# Side-chain changes at a nanobody interface with a STAS domain protein

A surface built from helices offers a binder little free backbone to pair with, so recognition rests largely on side chains. On the STAS domain-containing protein from Dactylosporangium, the site mixes aliphatic residues with serines, threonines and arginines. The chemical problem is to cover the nonpolar parts without leaving polar groups buried and unpaired.

Target sequence: MGSDLTADREVTRGGPGPVRVTVRLRGLVDLGTQPILERALDEALAVRDVGEIEVDLSGLTLLDSTGIATILHAYRRGATRHIRVRAHGSTGMVHRVLDITGVLAVLTAED

Starting nanobody (VHH) sequence: QVQLQESGGGLVQPGGSLRLSCIASGRTDSFFSIGWFRQVPGKERTFVSGILVGGSFEYYVNSVKGRFTISRDRAKNTVYLQMNSLKPEDTAVYYCAALEHVPFQMYWGQGTQVTVSS

Modelled complex:
């Protein structure tokens, strides 16, 4: 069961803002690892009273189109429930792909 | 060699509609994404809308959601941008862009002018 992707969840409660879930990704997202990402985002969206989900991309070395679509899917699902889904920390090729496709602008937008 | 050719720009009154087309030719089966950017003179080119080819997901900048619809005809290698409820602030040169991931290569069309003015 060794995996080229790990996803760690941190739930922040008790602050002045909404419940925030941080999903930290390490490794690579491709067709083979996409189910791990999808499950992590589904679990984040299922956290009781969640209002914000932050996807930390700083540990990723690869994010392909299936991974980007998976994150955008979570973004749309969150929006219908007033849960803000954003991403940050992309570097290298992951950042370039997100930037040049316009996806970075969507996932980093402020209200 | 990949080439992108836009059409459909023009002059339209506020509240009007236009449909932009972007025809891709050459080797197009490896595109990661295809989409639209726009540029107002003196400003940087900004993202408008895109389609992730692998996942078939459409996405939009907030200022155009609900007014613009991007779509793709795979058989014709054509991407469309239906622009409804146009506003003066939508006035710009619109560029089609495609990203090929391997090799990492961005392709741009020549641009088509959209002018929204009474």
């Amino acid at each position: 069961m060794g995996s080229d992707l790990t996803a760690d969840r941190e739930v922040t409660r008790g602050g002045p803002g909404p419940v925030r879930v941080t999903v930290r990704l390490r490794g690579l997202v491709d067709l083979g690892t996409q189910p791990i990402l999808e499950r992590a985002l589904d679990e984040a969206l299922a956290v009781r009273d969640v209002g914000e989900i932050e996807v930390d991309l700083s540990g990723l070395t690869l994010l392909d189109s299936t991974g980007i679509a998976t994150i955008l899917h979570a973004y749309r699902r969150g929006a219908t429930r007033h849960i803000r889904v954003r991403a940050h920390g992309s570097t290298g090729m992951v950042h370039r792909v997100l930037d040049i496709t316009g996806v970075l602008a969507v996932l980093t937008a402020e209200d | 060699q990949v080439q992108l050719q836009e059409s459909g720009g023009g002059l339209v009154q506020p509240g009007g509609s236009l449909r932009l087309s972007c025809i891709a030719s050459g080797r197009t089966d490896s595109f990661f994404s295809i989409g639209w950017f726009r540029q107002v003179p003196g400003k940087e080119r900004t993202f408008v809308s895109g389609i992730l080819v692998g996942g078939s997901f459409e996405y939009y900048v907030n200022s155009v959601k609900g007014r613009f619809t991007i779509s793709r005809d795979r058989a014709k290698n054509t991407v469309y941008l239906q622009m409804n409820s146009l506003k003066p602030e939508d006035t710009a040169v619109y560029y089609c862009a495609a990203l090929e991931h391997v090799p990492f290569q961005m392709y741009w069309g020549q641009g088509t002018q959209v002018t929204v003015s009474s």

All structures and binding changes described here come from a computational model, and none is an experimental observation. Numbering is sequential along each chain and follows no antibody scheme. Every change is made in the nanobody, and each design is compared with the parent sequence, meaning the best one up to that point.

## Design 1: F32L, L52R and F57Y

Together, F32L in CDR1 and L52R and F57Y in CDR2 are predicted to be severely damaging, and none is kept. In the parent, Phe32 covers target Asp64, Ser65, Ile68, Val97 and Thr101, Leu52 meets target Ile68 and Ala69, and Phe57 lies against target His73 and Arg76. The model cannot place the new design reliably. A charged arginine on an aliphatic patch is a plausible cause, but the changes cannot be separated.

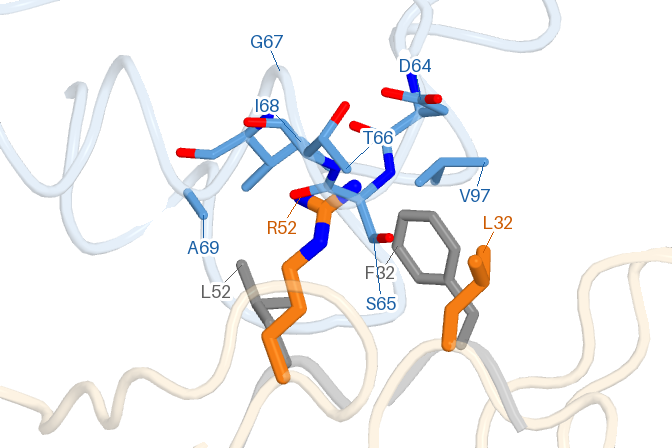
F32L and L52R laid onto the parent's pose near target Ser65, Ile68 and Ala69, with old side chains gray, new ones orange and target residues blue. Here and below, any dashes link polar atoms that lie close in one sampled model; the text counts only contacts that most of the models share.

## Design 2: F32Y, Y59E and F104Y

With F32Y, Y59E and F104Y, the nanobody is far less likely to bind, by the model, so the parent stands. Tyr59 in CDR2 normally touches target Leu72, Thr101, Gly102 and Val103 and hydrogen-bonds to the Thr101 backbone. Phe104 in CDR3 covers target Met93, Arg96, Val97 and Ile100. No dependable binding geometry emerges. Each change adds polarity to a largely nonpolar contact, and any of them could be responsible.

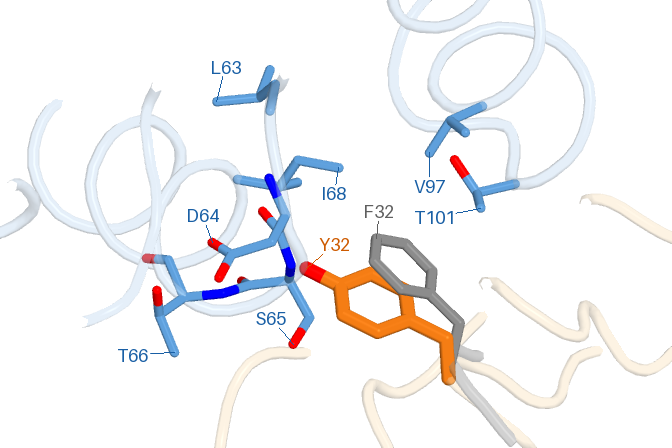
F32Y laid onto the parent's pose near target Asp64, Ser65, Ile68, Val97 and Thr101.

## Design 3: F104L

F104L is predicted to be tolerated, with no clear gain, and is not adopted. Leucine keeps target Met93 and Ile100 but gives up Arg96 and Val97, while nanobody Ser33 loses its contact with target Thr101. A smaller hydrophobic side chain apparently suffices here.

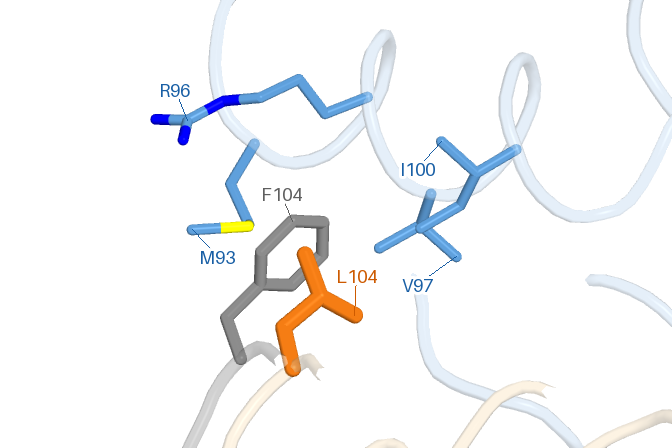
F104L beside target Met93, Arg96, Val97 and Ile100.

## Design 4: M106Q

Predicted affinity increases with M106Q in CDR3, and this design becomes the parent sequence. Methionine and glutamine both rest against target Ile100, so the contacts do not explain the gain. An amide may simply suit a partly exposed position better than a thioether does.

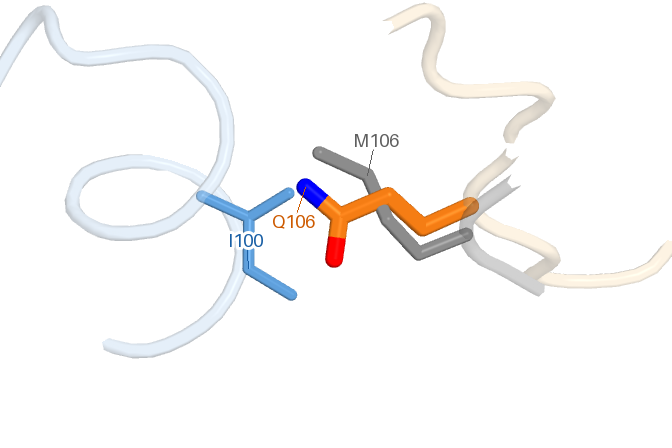
M106Q next to target Ile100.

## Design 5: L52F

The L52F design is predicted to bind more weakly and is set aside. Leu52 in this parent touches target Ile68, Ala69 and Leu72, whereas phenylalanine loses Ala69. Elsewhere, nanobody Phe47 gains target Val106 and Phe104 loses target Arg96. Since the side chain remains hydrophobic, the likely difficulty is shape: a flat, rigid ring may fit this helix less well than branched leucine.

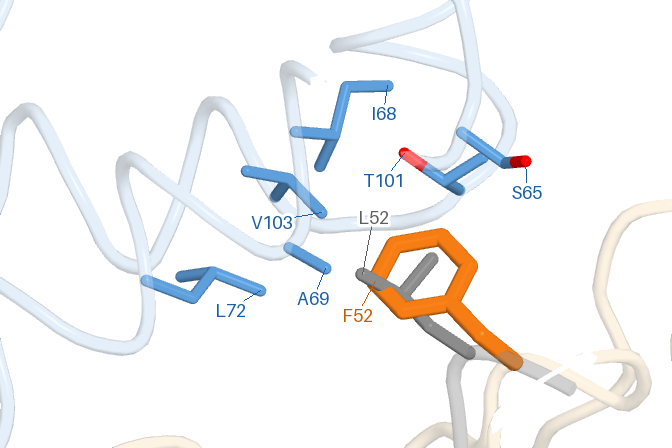
L52F facing target Ile68, Ala69 and Leu72.

## Design 6: F104L with Gln106 present

Repeating F104L on the newer parent leaves predicted affinity about the same, and Phe104 stays. This time leucine holds target Arg96 and Val97 and releases Met93 and Ile100, the reverse of design 3. Covering either part of this patch seems to be enough.

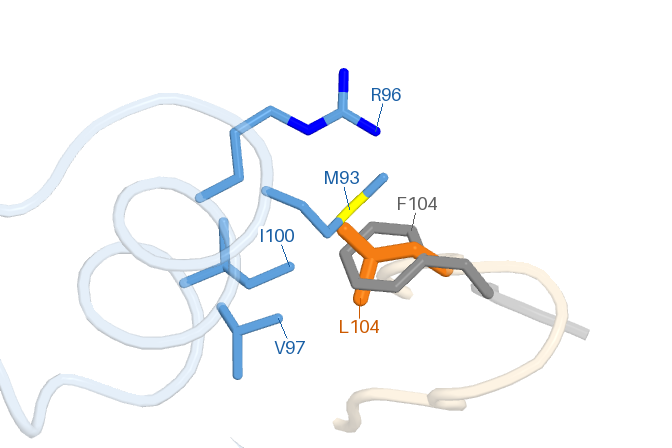
F104L with target Met93, Arg96, Val97 and Ile100.

## Design 7: G55H

G55H in CDR2 is predicted to bind much more tightly, and it is carried forward. Glycine only grazes target Ala69. Histidine reaches across target Ser65, Thr66 and Ala69 and hydrogen-bonds to both the side chain and the backbone of Ser65. Nanobody Phe47 also picks up target Val106, and Asn62 forms a hydrogen bond to target Asp111. The gain probably comes from filling unused space with a side chain that can both cover small residues and pair with their polar groups.

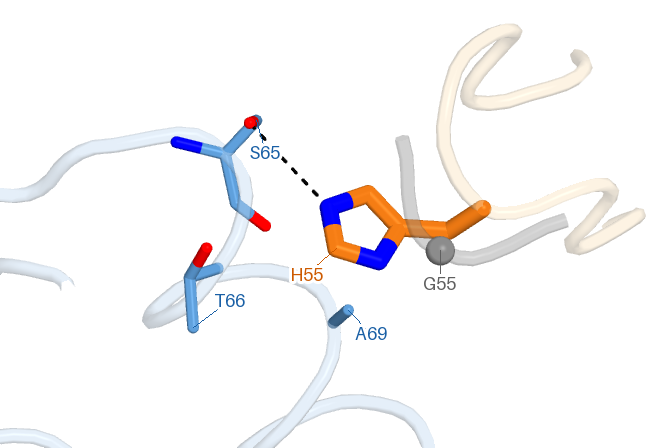
G55H alongside target Ser65, Thr66 and Ala69.

## Design 8: L52Q

L52Q is expected to hurt binding badly and is discarded. Glutamine retains target Ala69 but loses Ile68. Nanobody His55 also loses its hydrogen bonds to target Ser65, and Phe32 leaves target Val97, although Leu99 gains target Thr101. Taken with L52F, this suggests that position 52 needs both nonpolar character and a suitable shape, and that it may help to position its neighbors.

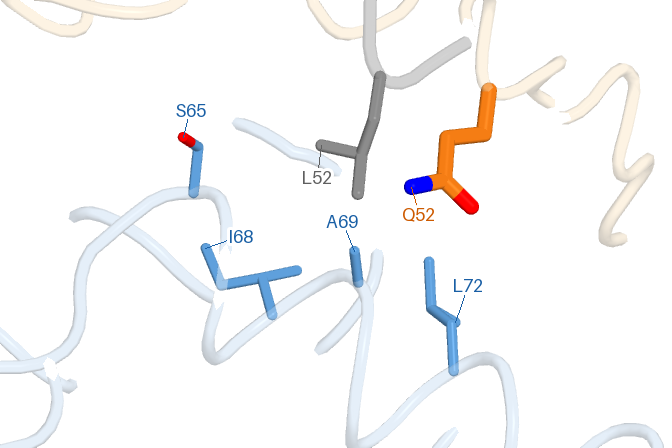
L52Q near target Ser65, Ile68, Ala69 and Leu72.

## Design 9: H55Q

By the model, the H55Q design is about as likely to bind as its parent, which keeps His55. Glutamine still hydrogen-bonds to target Ser65 and lies against Ser65 and Ala69, but the backbone hydrogen bond and the Thr66 contact disappear. What seems to matter is a polar side chain long enough to reach the serine, with or without a ring.

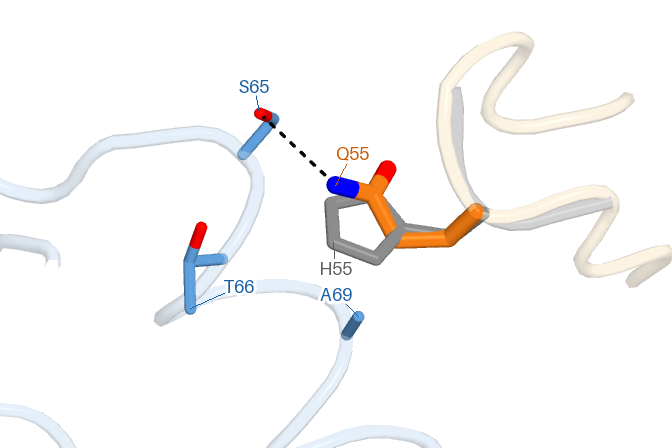
H55Q beside target Ser65, Thr66 and Ala69.

## Design 10: F32L, L99V and H101L

The combination of F32L in CDR1 with L99V and H101L in CDR3 is predicted to be advantageous, and all three enter the parent sequence. Leu32 keeps target Ser65 and Thr101 but no longer reaches Ile68 or Val97. Val99 adds target Thr101 to the Ile100 contact that leucine made. Nanobody Leu101 settles on target Val97, where histidine had no persistent partner.

Nearby, nanobody Gln106 gains a hydrogen bond to the backbone of target Ile100, and Tyr59 trades packing against target Thr101 for Gly102. The aliphatic side chains may share this surface more comfortably, but no single change can be credited. The result also suggests that F32L alone does not account for design 1.

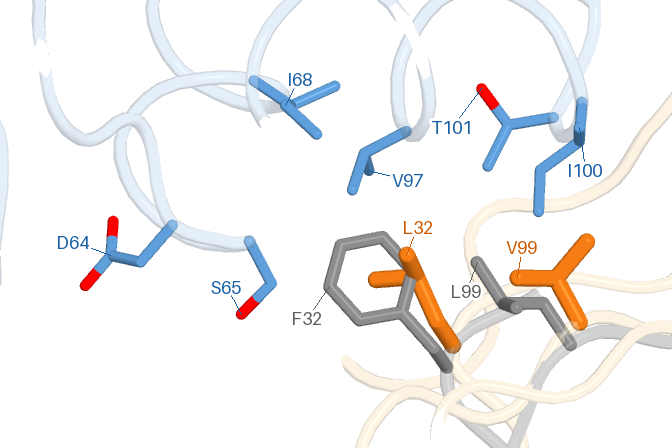
F32L and L99V among target Ser65, Ile68, Val97, Ile100 and Thr101.

## Design 11: F104M

F104M is expected neither to help nor to hurt and is not retained. Methionine reproduces the phenylalanine's contacts with target Met93, Arg96, Val97 and Ile100, although nanobody Tyr59 loses target Gly102. As with leucine, the inference is that this patch accepts nonpolar bulk without requiring aromaticity.

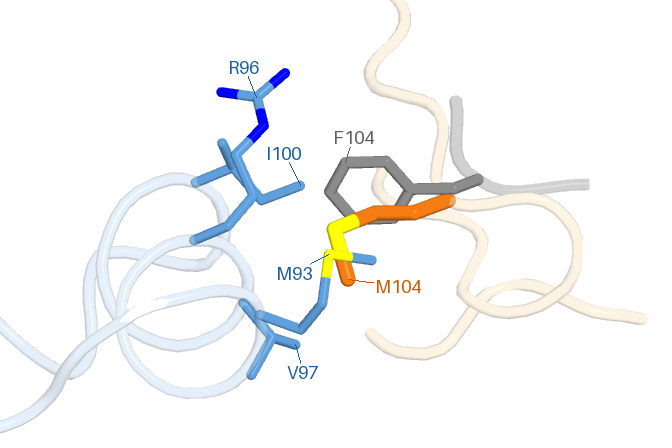
F104M against target Met93, Arg96, Val97 and Ile100.

## Design 12: S33G

Predicted affinity decreases with S33G in CDR1, so serine remains. Ser33 touches target Thr101, while glycine makes no lasting contact. Nanobody Val99 also loses that threonine, and Tyr59 loses target Gly102. Removing even this small side chain may leave a gap or make the loop more flexible.

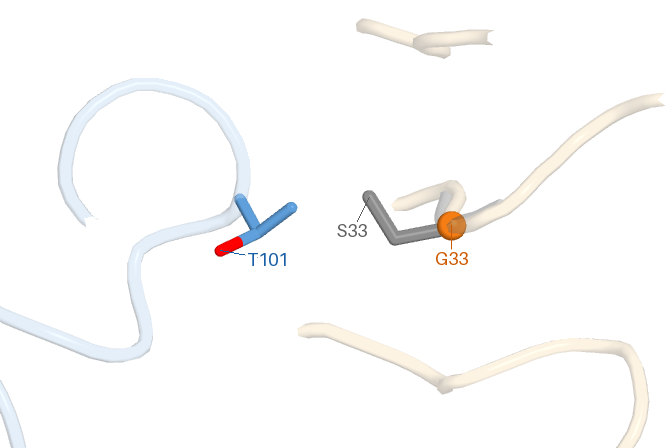
S33G near target Thr101.

## Design 13: Y59A

The Y59A design is predicted to bind far more weakly and is dropped. Tyrosine spans target Leu72, Gly102, Val103 and Val106 and hydrogen-bonds to the Thr101 backbone, whereas alanine only brushes Val106. The disturbance spreads: nanobody His55 loses its bond to the target Ser65 backbone, Phe57 loses target His73, and Val99 loses target Thr101. New contacts from framework Phe37 and Trp108 to target Ile100 suggest that the nanobody shifts without the tyrosine.

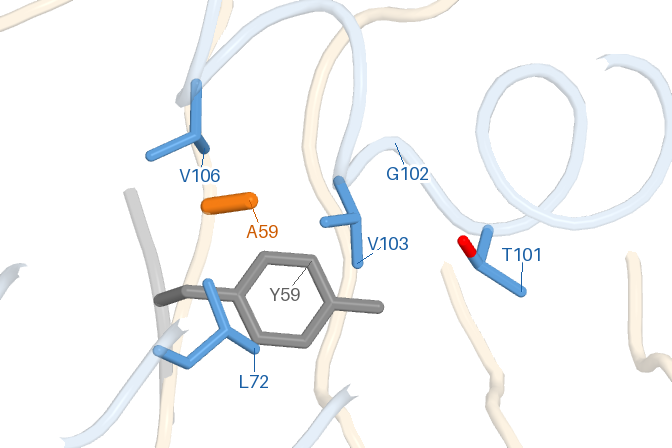
Y59A with target Leu72, Thr101, Gly102, Val103 and Val106.

## Design 14: Y59I

Y59I is predicted to be highly damaging, and the parent is unchanged. Isoleucine preserves contact with target Leu72 and Val106, but loses Gly102, Val103 and the Thr101 hydrogen bond. Nanobody Phe37 and Trp108 again meet target Ile100, while Phe47 loses target Val106, Val99 loses target Thr101, and Gln106 loses its bond to the target Ile100 backbone. Hydrophobicity alone appears insufficient. Tyrosine probably fits because its ring covers the nonpolar surface while delivering a hydroxyl to the backbone near the helix end.

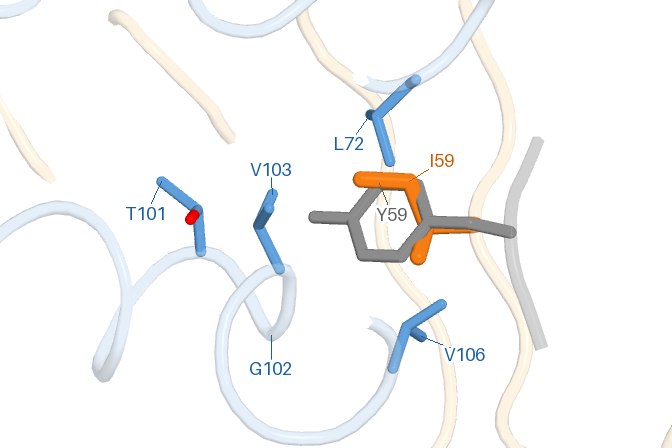
Y59I with target Leu72, Thr101, Gly102, Val103 and Val106.

## Design 15: F57L

F57L leaves predicted binding essentially unchanged and is not taken forward. Leucine keeps target Leu72, His73 and Arg76 and adds Ala69. Nanobody Lys65 comes to rest against target Tyr75, while the Glu58 backbone loses its hydrogen bond to target Arg76. These shifts may offset one another, and an aromatic ring seems optional beside the target's histidine and arginine.

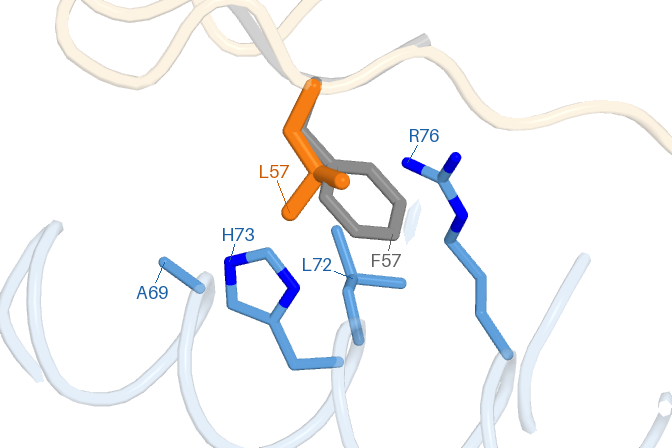
F57L along target Ala69, Leu72, His73 and Arg76.

## Design 16: L101Y

The model predicts that L101Y is tolerated but brings no advantage, so leucine stays. Tyrosine leaves target Val97 and only skims Asp64 and Ser65, and nanobody Tyr59 loses target Gly102. The leucine's contact with the valine therefore looks dispensable, which cautions against attributing the gain in design 10 to it.

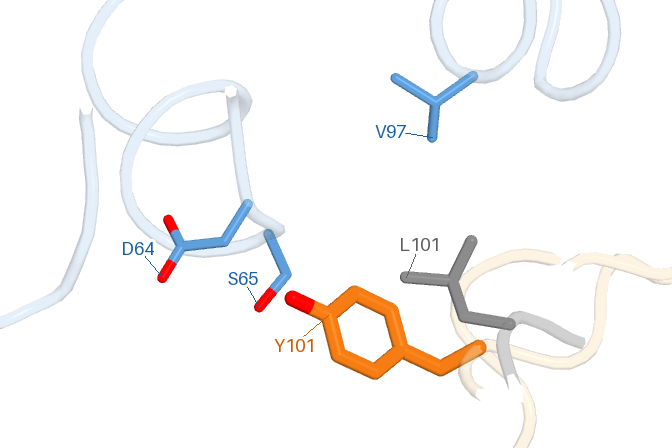
L101Y near target Asp64, Ser65 and Val97.

## Design 17: E58Q

Predicted affinity holds steady with E58Q in CDR2, and the parent keeps glutamate. Both residues hydrogen-bond to target Arg76 through their own backbone. This probably explains why removing the negative charge matters little, despite the nearby arginine.

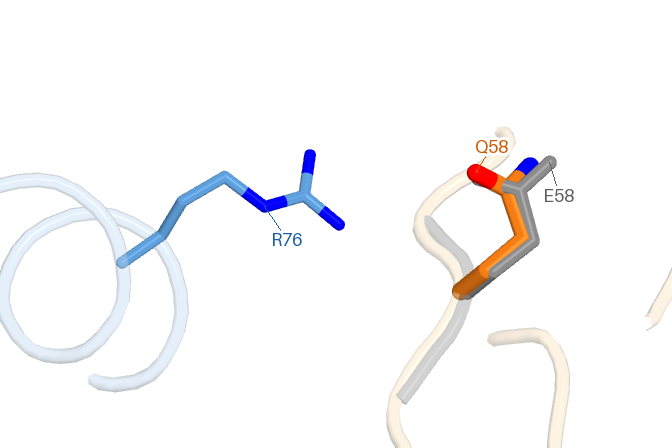
E58Q next to target Arg76.

## Design 18: Y59R

Y59R makes the nanobody much less likely to bind, by the model, and is rejected. The bound arrangement becomes too uncertain to assign contacts. Arginine is long and can donate hydrogen bonds, but it would bring a charge to the surface of target Leu72, Val103 and Val106. Like alanine and isoleucine, it presumably cannot supply tyrosine's combination of a nonpolar ring and a well-placed hydroxyl.

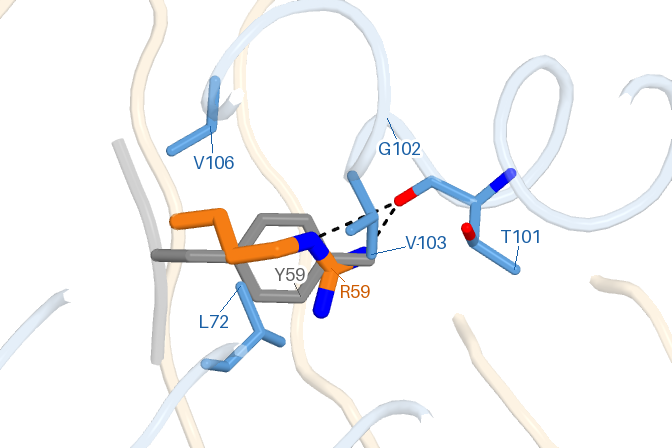
Y59R with target Leu72, Thr101, Gly102, Val103 and Val106.

## The resulting nanobody

The best sequence overall is design 10, which carries F32L, G55H, L99V, H101L and M106Q. It is predicted to bind much more tightly than the starting nanobody, and its interface is modelled with confidence.

Final sequence: QVQLQESGGGLVQPGGSLRLSCIASGRTDSFLSIGWFRQVPGKERTFVSGILVGHSFEYYVNSVKGRFTISRDRAKNTVYLQMNSLKPEDTAVYYCAAVELVPFQQYWGQGTQVTVSS

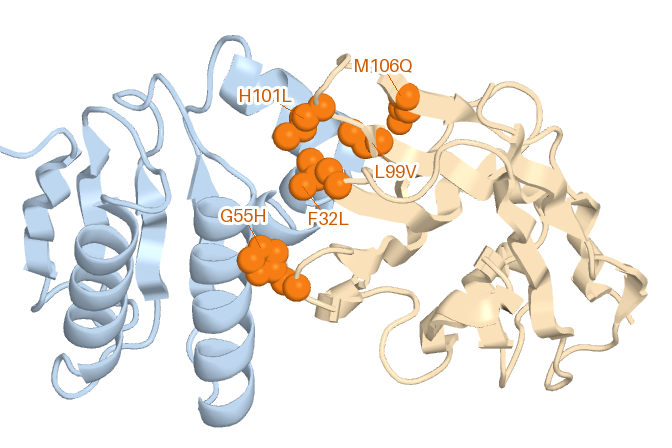
The whole final complex, with the target pale blue, the nanobody pale orange and side chains that differ from the start shown as orange spheres.

## What the predictions favor at this site

The predictions favor an interface built around CDR2. Nanobody position 59 prefers tyrosine, covering target Leu72, Val103 and Val106 while bonding to the Thr101 backbone. Position 52 prefers leucine against target Ile68 and Ala69. Position 55 benefits from a polar side chain, histidine or glutamine, that reaches target Ser65.

Around target Val97, Ile100 and Thr101, the model favors nanobody Ser33 and Gln106, along with Leu32, Val99 and Leu101 as a group. Other positions are more permissive: 104 accepts phenylalanine, leucine or methionine, 57 accepts phenylalanine or leucine, 101 also accepts tyrosine, and 58 does not need its charge.

The changes to avoid, according to the predictions, are shrinking or charging nanobody Tyr59, making Leu52 polar or aromatic, and leaving glycine at position 33 or 55.